# Fitting a helical minibinder to a charged surface

How does a small protein grip a surface where oily side chains lie among acids, bases and exposed backbone? It has to cover the nonpolar atoms without crowding them, and find partners for the polar groups it takes away from water. That is the problem posed by our target, a winged helix-turn-helix domain-containing protein from Halobacteria.

Target sequence: MTATQTDIHLSPTDEAILDEIDAHGRATTTLIARVIDKNEQHVRDRVKRLVEHGVLMTVAPHLYDRPEAARDYLPADEFDD

Starting binder, 93 residues: PSLQEIKKILKRKIMSALSGKGSAAKLKAVKKEVEKYLPPQLKAKGEKAFEDAINLLENAPPSPEVDIKANQAAVKIIEIVEKAVDILEAEQN

In silico complex, binder last:
């Protein structure tokens, strides 16, 4: 696992989000929030920042994964929109 | 293990069942585990929530849209698990 954004501040919530995605694959923020017992809006806010810094990538509305995993999941032609 | 620990284990098993191949079969196995903890007033809701998720995963090829729907279905199952544990804990006290 590579955290290429280690120079950004990762909160304990950020680490929990990433742990769940790394263990279980792509997920919606709603599911992640319920599994880690955190407020859904808080999780959405943290995921937005993780996407802005390139730690996560949106692969569909509300669905997120690591960029490396997203490339294997979504062929390049699904990104032409 | 405590009911709170069981809740955490079941929630993670539900999420884990969505990943990789055989997700419908994994979710069927998780259903059997969850049913052990469902009080009578939640049994029908639990049955429907699991069957909706399983049918989705059995009848659709993997796609982002199916994954979003599967995640939504898993949240509904988790809500039922949370309610089931709340009921069981209230009965203990």
């Amino acid at each position: 696992m590579t955290a290429t954004q280690t120079d950004i501040h990762l909160s304990p919530t950020d680490e929990a989000i990433l742990d769940e995605i790394d263990a279980h694959g792509r997920a919606t923020t709603t599911l992640i929030a319920r599994v880690i017992d955190k407020n859904e809006q808080h999780v959405r806010d943290r995921v937005k920042r993780l996407v802005e810094h390139g730690v996560l990538m949106t692969v569909a509305p509300h669905l997120y994964d690591r960029p490396e995993a997203a490339r294997d999941y979504l062929p390049a032609d699904e990104f032409d929109d | 293990p405590s009911l709170q620990e069981i809740k955490k284990i079941l929630k993670r098993k539900i999420m884990s069942a969505l990943s990789g191949k055989g997700s419908a079969a994994k979710l069927k196995a998780v259903k059997k585990e969850v049913e052990k903890y469902l009080p009578p007033q939640l049994k029908a809701k639990g049955e429907k929530a699991f069957e909706d998720a399983i049918n989705l995963l059995e009848n659709a090829p993997p796609s982002p849209e199916v994954d979003i729907k599967a995640n939504q279905a898993a949240v509904k199952i988790i809500e039922i698990v949370e309610k089931a544990v709340d009921i069981l804990e209230a009965e203990q006290n």

Every structure here is computed, and every verdict on binding is inferred from those models, with nothing measured. The binder meets the target mainly through helix 1, the loop after it, and helix 4. All mutations are in the binder, and each trial modifies the current lead, which at first is the starting design.

## 1. A74W+I78M

In helix 4, A74 rests against target L31, while I78 only grazes target L31, R34 and V35. Suppose someone claims that A74W+I78M binds better than the current lead. Do you agree?

The prediction disagrees: it is far worse, and both mutations are dropped. No reliable bound arrangement emerges, so there are no new contacts to read. Tryptophan may be too large for the alanine's place, but we cannot separate its effect from the methionine's.

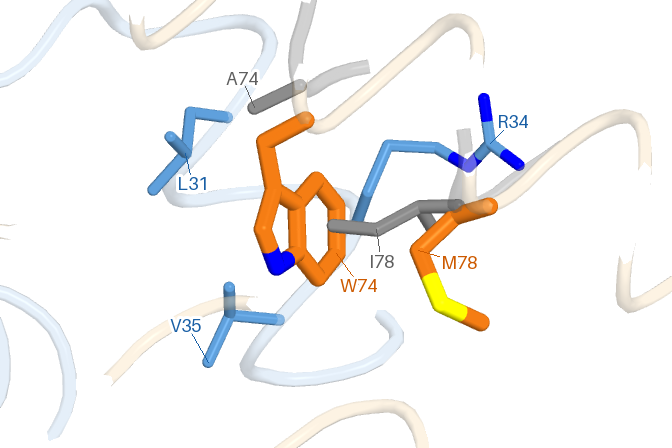
A74W+I78M near target L31, R34 and V35, with old side chains in gray, new ones in orange and target residues in blue. Dashes in these pictures mark polar contacts in a single prediction; the text counts only contacts that most of the models share.

## 2. S19T+A74I

Loop residue S19 lies against target H24, and A74 against target L31. Would predicted binding be better or worse after S19T+A74I?

Far worse, and the lead stays. T19 and I74 keep the same partners, so the contacts alone offer no explanation. Both side chains branch close to the backbone, which could be awkward in a tight space.

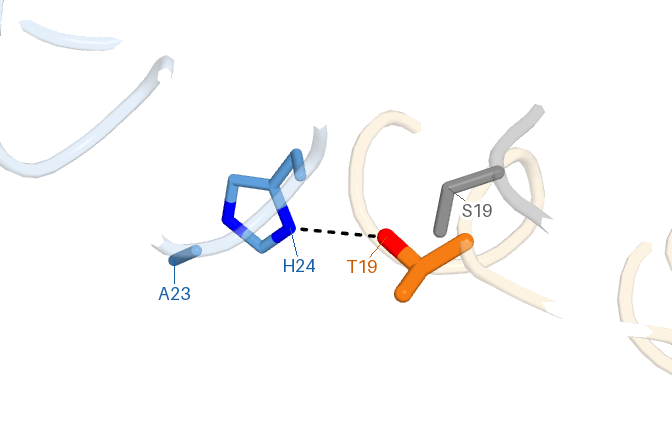
S19T beside target A23 and H24.

## 3. R12Q+D67E

R12 in helix 1 forms a salt bridge with target E20. D67 in helix 4 forms one with target R26 and hydrogen-bonds to target Y73. Is it fair to say that R12Q+D67E outperforms the current lead?

Yes, it is predicted to bind better, and it becomes the lead. Q12 hydrogen-bonds to target E20. E67 keeps its salt bridge and now lies against target R26, L63 and Y73. Elsewhere, binder K11 loses its salt bridge to target D37, while binder E82 no longer sits near that like charge. Glutamate's extra reach may help, but neither mutation can claim the gain alone.

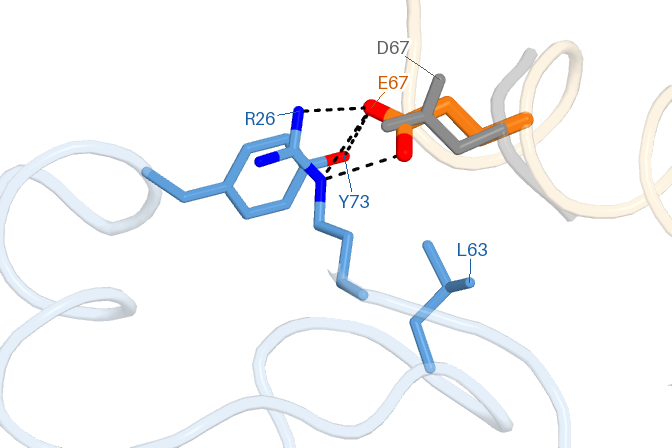
D67E among target R26, L63 and Y73.

## 4. K11A+N71K

K11 in helix 1 hydrogen-bonds to the backbone of target R34 and touches target V35. N71 in helix 4 hydrogen-bonds to target T28, including its backbone, and leans on target L31. Does K11A+N71K hurt binding?

Yes, severely in the prediction, so it is discarded. A11 hardly reaches target V35, and K71 touches target T28 and L31 without hydrogen bonds. Losing polar anchors on both helices is a plausible cause.

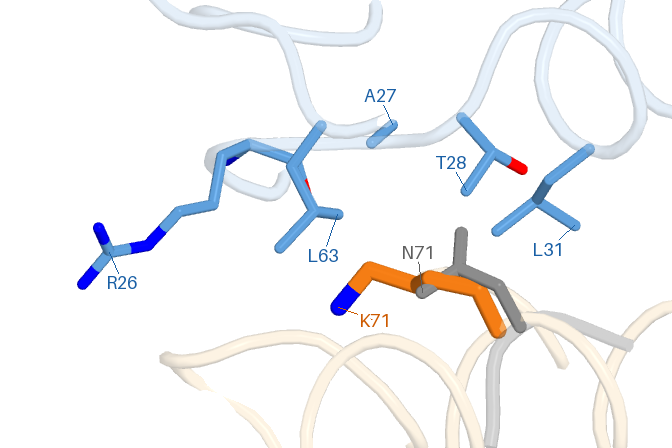
N71K with target R26, A27, T28, L31 and L63.

## 5. Q12R+K21Y+K69Q

Q12 hydrogen-bonds to target E20. Neither K21 in the loop nor K69 in helix 4 has a lasting target contact. What should we expect of Q12R+K21Y+K69Q?

Probably improved binding, says the model, and all three are carried forward. R12 regains its salt bridge, as does K11, while Q69 still has no steady partner. Y21 lies against target H24 and G25, and the loop now pairs backbone to backbone, Y21 with target H24 and binder G20 with target R26. Docking the loop is an attractive explanation, though the mutations share the credit.

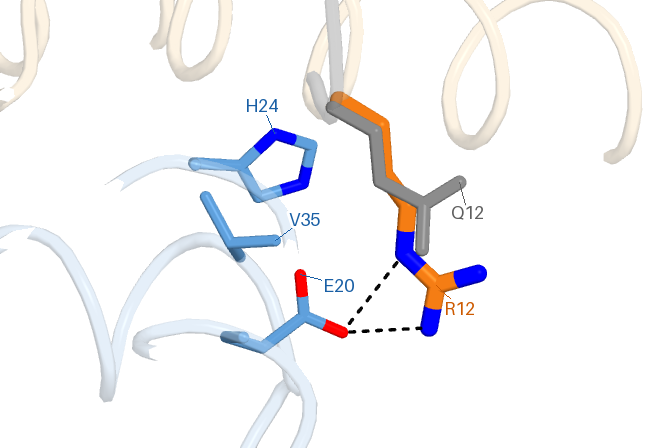
Q12R near target E20, H24 and V35.

## 6. Y21R

Y21 covers target H24 and G25 and shares a backbone hydrogen bond with that histidine. If the current lead acquired Y21R, which way would binding move?

Probably nowhere: the prediction stays about flat, and tyrosine is retained. R21 preserves those contacts and adds hydrogen bonds to the backbone of target D22 and A23. Such bonds may merely replace bonds to water. An aromatic ring seems optional here.

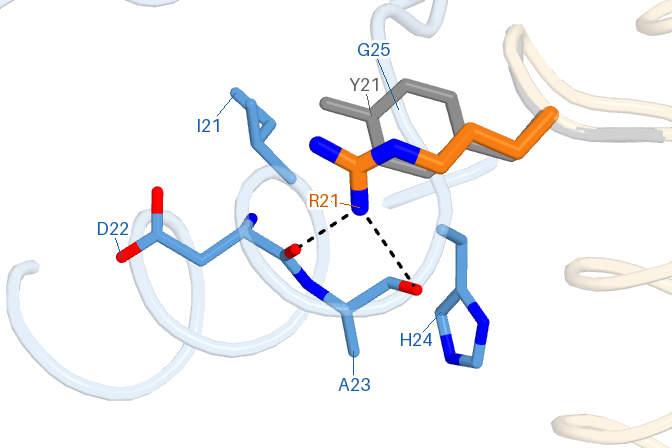
Y21R along target I21 through G25, with the old binder laid onto the new pose.

## 7. K11N+E67V

K11 bonds to the backbone of target R34 and pairs with target D37. E67 forms a salt bridge with target R26 and touches target L63. Here is a claim: K11N+E67V is the better binder. Agree or disagree?

Disagree; it is predicted to be far worse and is set aside. N11 only brushes target V35, and V67 keeps just the L63 contact. Both replacements are shorter and uncharged, and apparently cannot reach the old partners. Either could account for the drop.

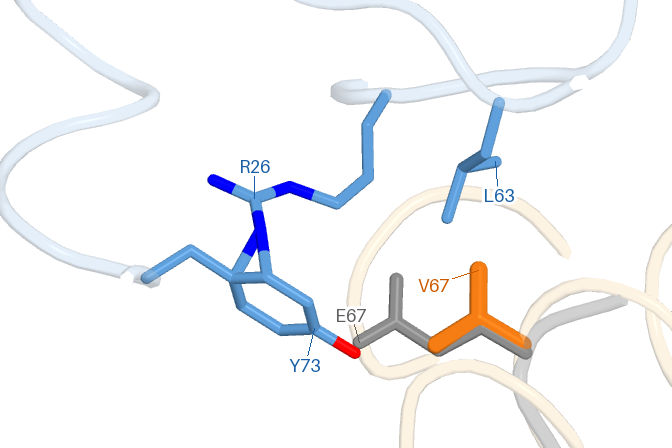
E67V near target R26, L63 and Y73, with the old binder laid onto the new pose.

## 8. N71Q+I78R

N71 holds target T28 through hydrogen bonds, and I78 sits at the fringe of target L31, R34 and V35. Does N71Q+I78R make modelled binding stronger or weaker?

Much weaker, and the lead is unchanged. The model finds no dependable pose. Glutamine might overshoot the spot that asparagine's amide occupies, or arginine might be repelled by target R34, but both ideas are conjecture.

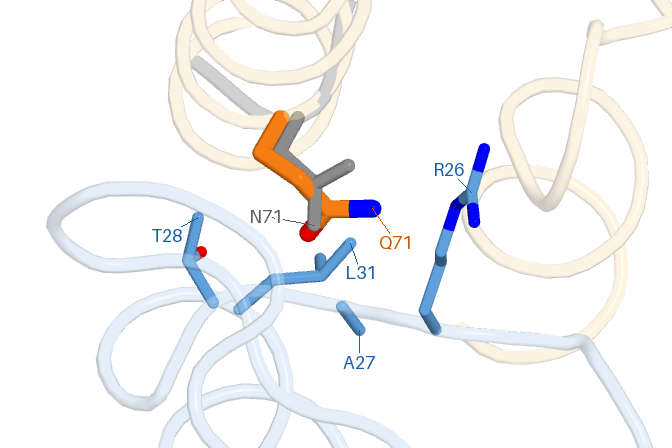
N71Q near target R26, A27, T28 and L31, with the variant laid onto the earlier design's pose.

## 9. E67D

E67 lies against target R26 and L63 and pairs its charge with the arginine. Can we say that E67D outperforms the current lead?

No, predicted performance is on par, and glutamate stays. D67 keeps the salt bridge while giving up the packing. The acid's length seems to matter little here, which cautions against crediting D67E for the gain in trial 3.

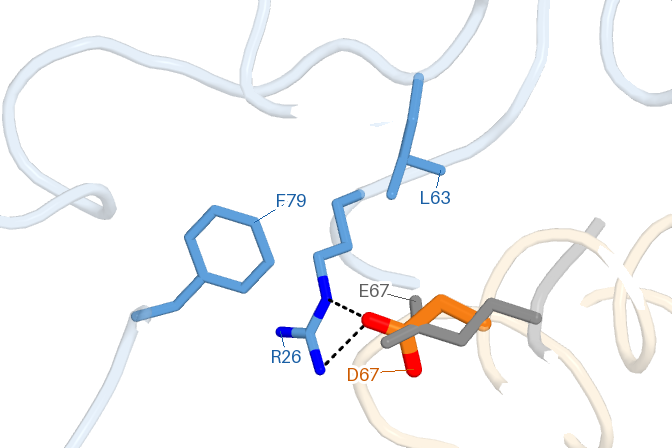
E67D with target R26, L63 and F79.

## 10. M15F+Y21R+A53G

M15 in helix 1 nestles among target E20, H24, L31 and V35. Y21 lies on target H24 and G25, and A53 in helix 3 has no steady target contact. Does M15F+Y21R+A53G harm binding?

Yes, predicted binding falls, and none is kept. F15 retains methionine's partners and adds target A27, R21 behaves as before, and G53 stays out of contact. Since Y21R alone was neutral, suspicion falls on the other two. A rigid ring may fit less well than flexible methionine, or glycine may loosen helix 3.

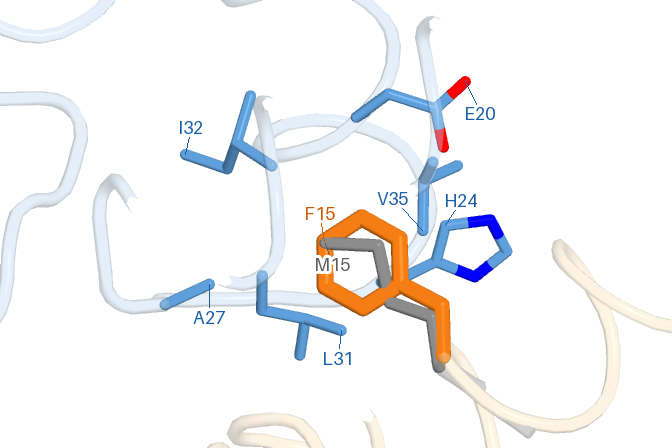
M15F among target E20, H24, A27, L31, I32 and V35.

## 11. R12Y+Y21W

R12 pairs with target E20, and Y21 sits against target H24 and G25. What is the expected outcome of R12Y+Y21W?

Probably diminished binding, so the lead stands. W21 spreads across target D22 through G25 and keeps the backbone bond, while Y12 touches target H24 in place of E20. The lost salt bridge may outweigh the wider coverage, though tryptophan could carry its own cost.

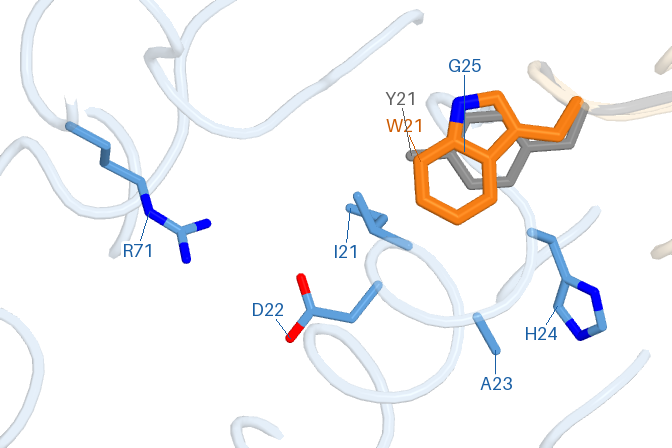
Y21W with target I21 through G25 and R71.

## 12. A74L

A74 presents only a methyl group to target L31. Imagine the current lead with A74L: in which direction does binding go?

Downward, by the prediction, and alanine stays. L74 still touches target L31, and binder L18 now does too, but binder G20 loses its backbone bond to target R26. This single mutation suggests that bulk at 74 disturbs the fit, consistent with the tryptophan and isoleucine variants.

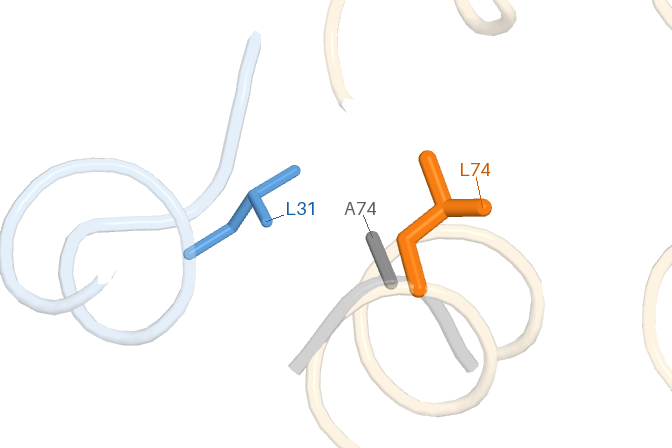
A74L against target L31, with the old binder laid onto the new pose.

## 13. K8R+N71T+E79Q

K8 in helix 1 scarcely meets target D37. N71 hydrogen-bonds to target T28, and E79 in helix 4 forms a salt bridge with target R34. Would you accept the claim that K8R+N71T+E79Q beats the current lead?

The model does not; it predicts worse binding, and the variant is dropped. R8 has no steady partner. T71 and Q79 still touch the target but lose the hydrogen bonds and the salt bridge, respectively. Those losses seem to outweigh a new bond from binder R12 to the backbone of target V35.

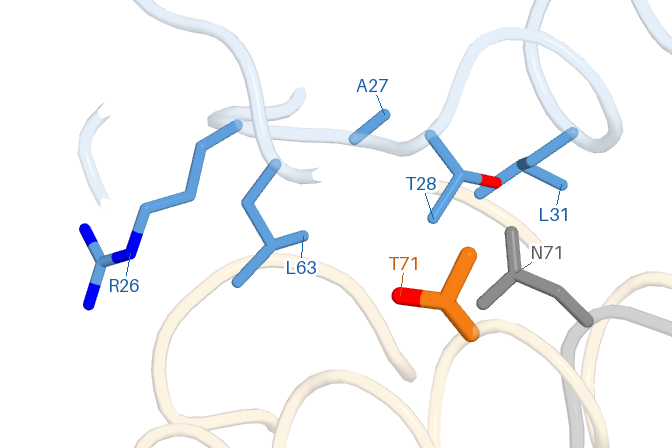
N71T with target R26, A27, T28, L31 and L63.

## 14. E67W

E67 has its salt bridge to target R26 and rests against target L63. Will the binder do better or worse after E67W?

Better, in the prediction, and this becomes the lead. The salt bridge is gone, but W67 lies against target R26, L63 and Y73, and binder N71 gains contact with target A27. A broad indole ring can cover arginine, leucine and tyrosine side chains together, which plausibly repays the lost charge pair. Valine would be too small to do the same.

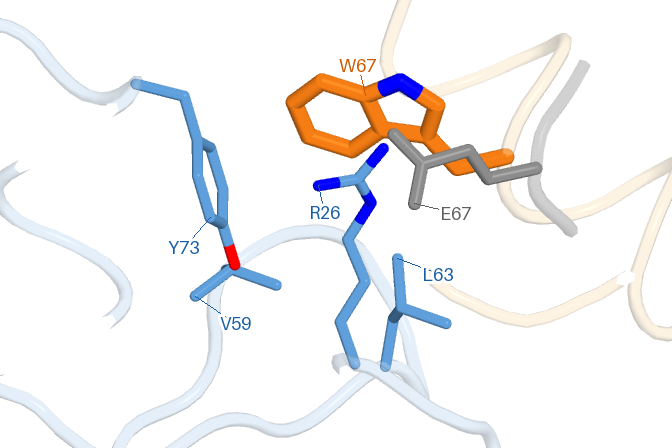
E67W among target R26, V59, L63 and Y73.

## 15. R12F+Y21F+E82R

R12 pairs with target E20 and touches target V35. Y21 covers target A23 through G25, and E82 in helix 4 forms a salt bridge with target R34. Is it true that R12F+Y21F+E82R outperforms the current lead?

No, it is predicted to underperform and is not kept. F21 preserves tyrosine's contacts, but F12 shifts to target H24 and R82 finds no steady partner. The broken salt bridges are the likelier cause, especially with a positive charge now placed near target R34.

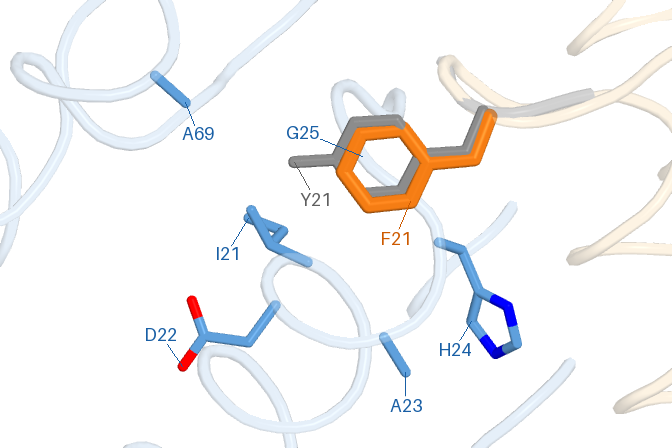
Y21F with target I21 through G25 and A69.

## 16. S19T+I78L+E82G

S19 touches target H24, I78 skims target L31, R34 and V35, and E82 pairs with target R34. Is binding hurt by S19T+I78L+E82G?

Yes, the predicted loss is large, and the lead holds. T19 adds a hydrogen bond to the backbone of target H24, and L78 settles against target L31. However, G82 offers no salt bridge, and binder G20 loses its bond to target R26. A shifted loop, the missing charge or a glycine-weakened helix could each contribute.

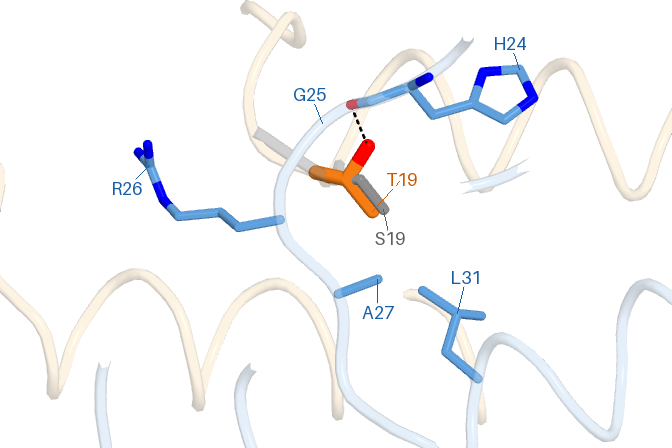
S19T near target H24, G25, R26, A27 and L31.

## 17. E79W

E79 lies along target R34 and forms a salt bridge with it. What outcome do you expect from E79W?

Sharply diminished binding is predicted, so glutamate stays. W79 makes only glancing contact with target R34, and binder G20 loses its backbone bonds to target H24 and R26. Unlike at 67, the ring apparently finds no surface to cover in exchange for the charge, and the disturbance reaches the loop.

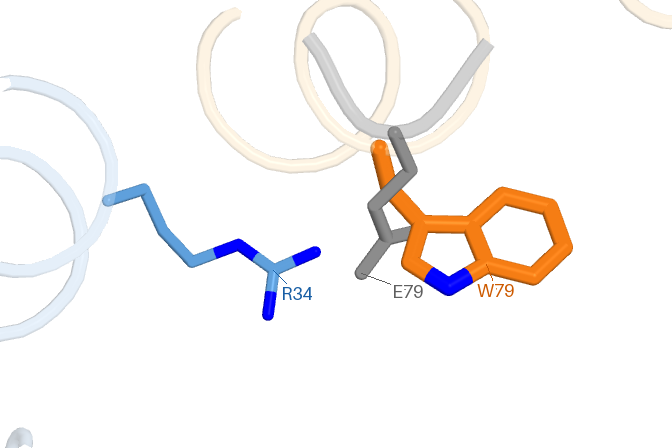
E79W beside target R34.

## What this target wants

The best design is the one from trial 14, carrying K21Y, D67W and K69Q relative to the start. It is predicted to bind far better than the starting design, with a confidently modelled interface.

Its sequence: PSLQEIKKILKRKIMSALSGYGSAAKLKAVKKEVEKYLPPQLKAKGEKAFEDAINLLENAPPSPEVWIQANQAAVKIIEIVEKAVDILEAEQN

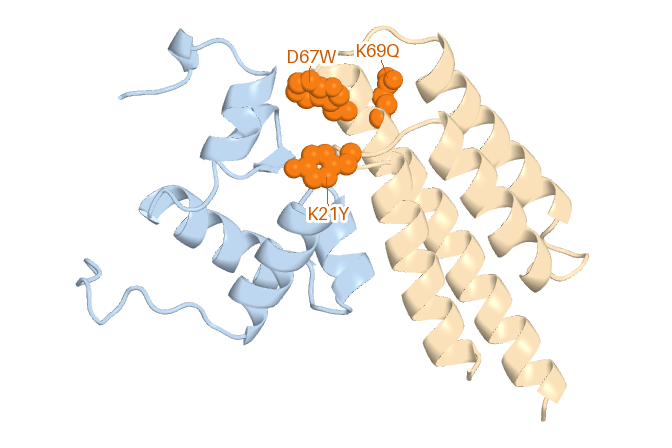
The final complex, with the target in pale blue, the binder in pale orange and side chains that differ from the start as orange spheres.

The predictions favor a nonpolar center with matched charges around it. Binder M15, A74 and V75 gather on target L31, with 74 best left small. Binder N71 supplies a short amide for target T28. Position 67 accepts either acid but does best with tryptophan across target R26, L63 and Y73, next to binder I68 on target A60 and P61.

At the edges, the models favor binder K11 for target D37 and the R34 backbone, a hydrogen-bond donor such as binder R12 for target E20, and binder E79 and E82 for target R34. In the loop, they favor keeping S19 and G20 and the backbone pairing with target H24 and R26, with tyrosine or arginine at 21.

They argue against bulk at 74 and tryptophan at 79. With less certainty, because those mutations came in combinations, they also disfavor shortening K11, placing aromatics at 12, replacing N71 or removing the acid at 82. Added contacts alone do not promise better predicted binding, particularly when they cost the loop its backbone hydrogen bonds.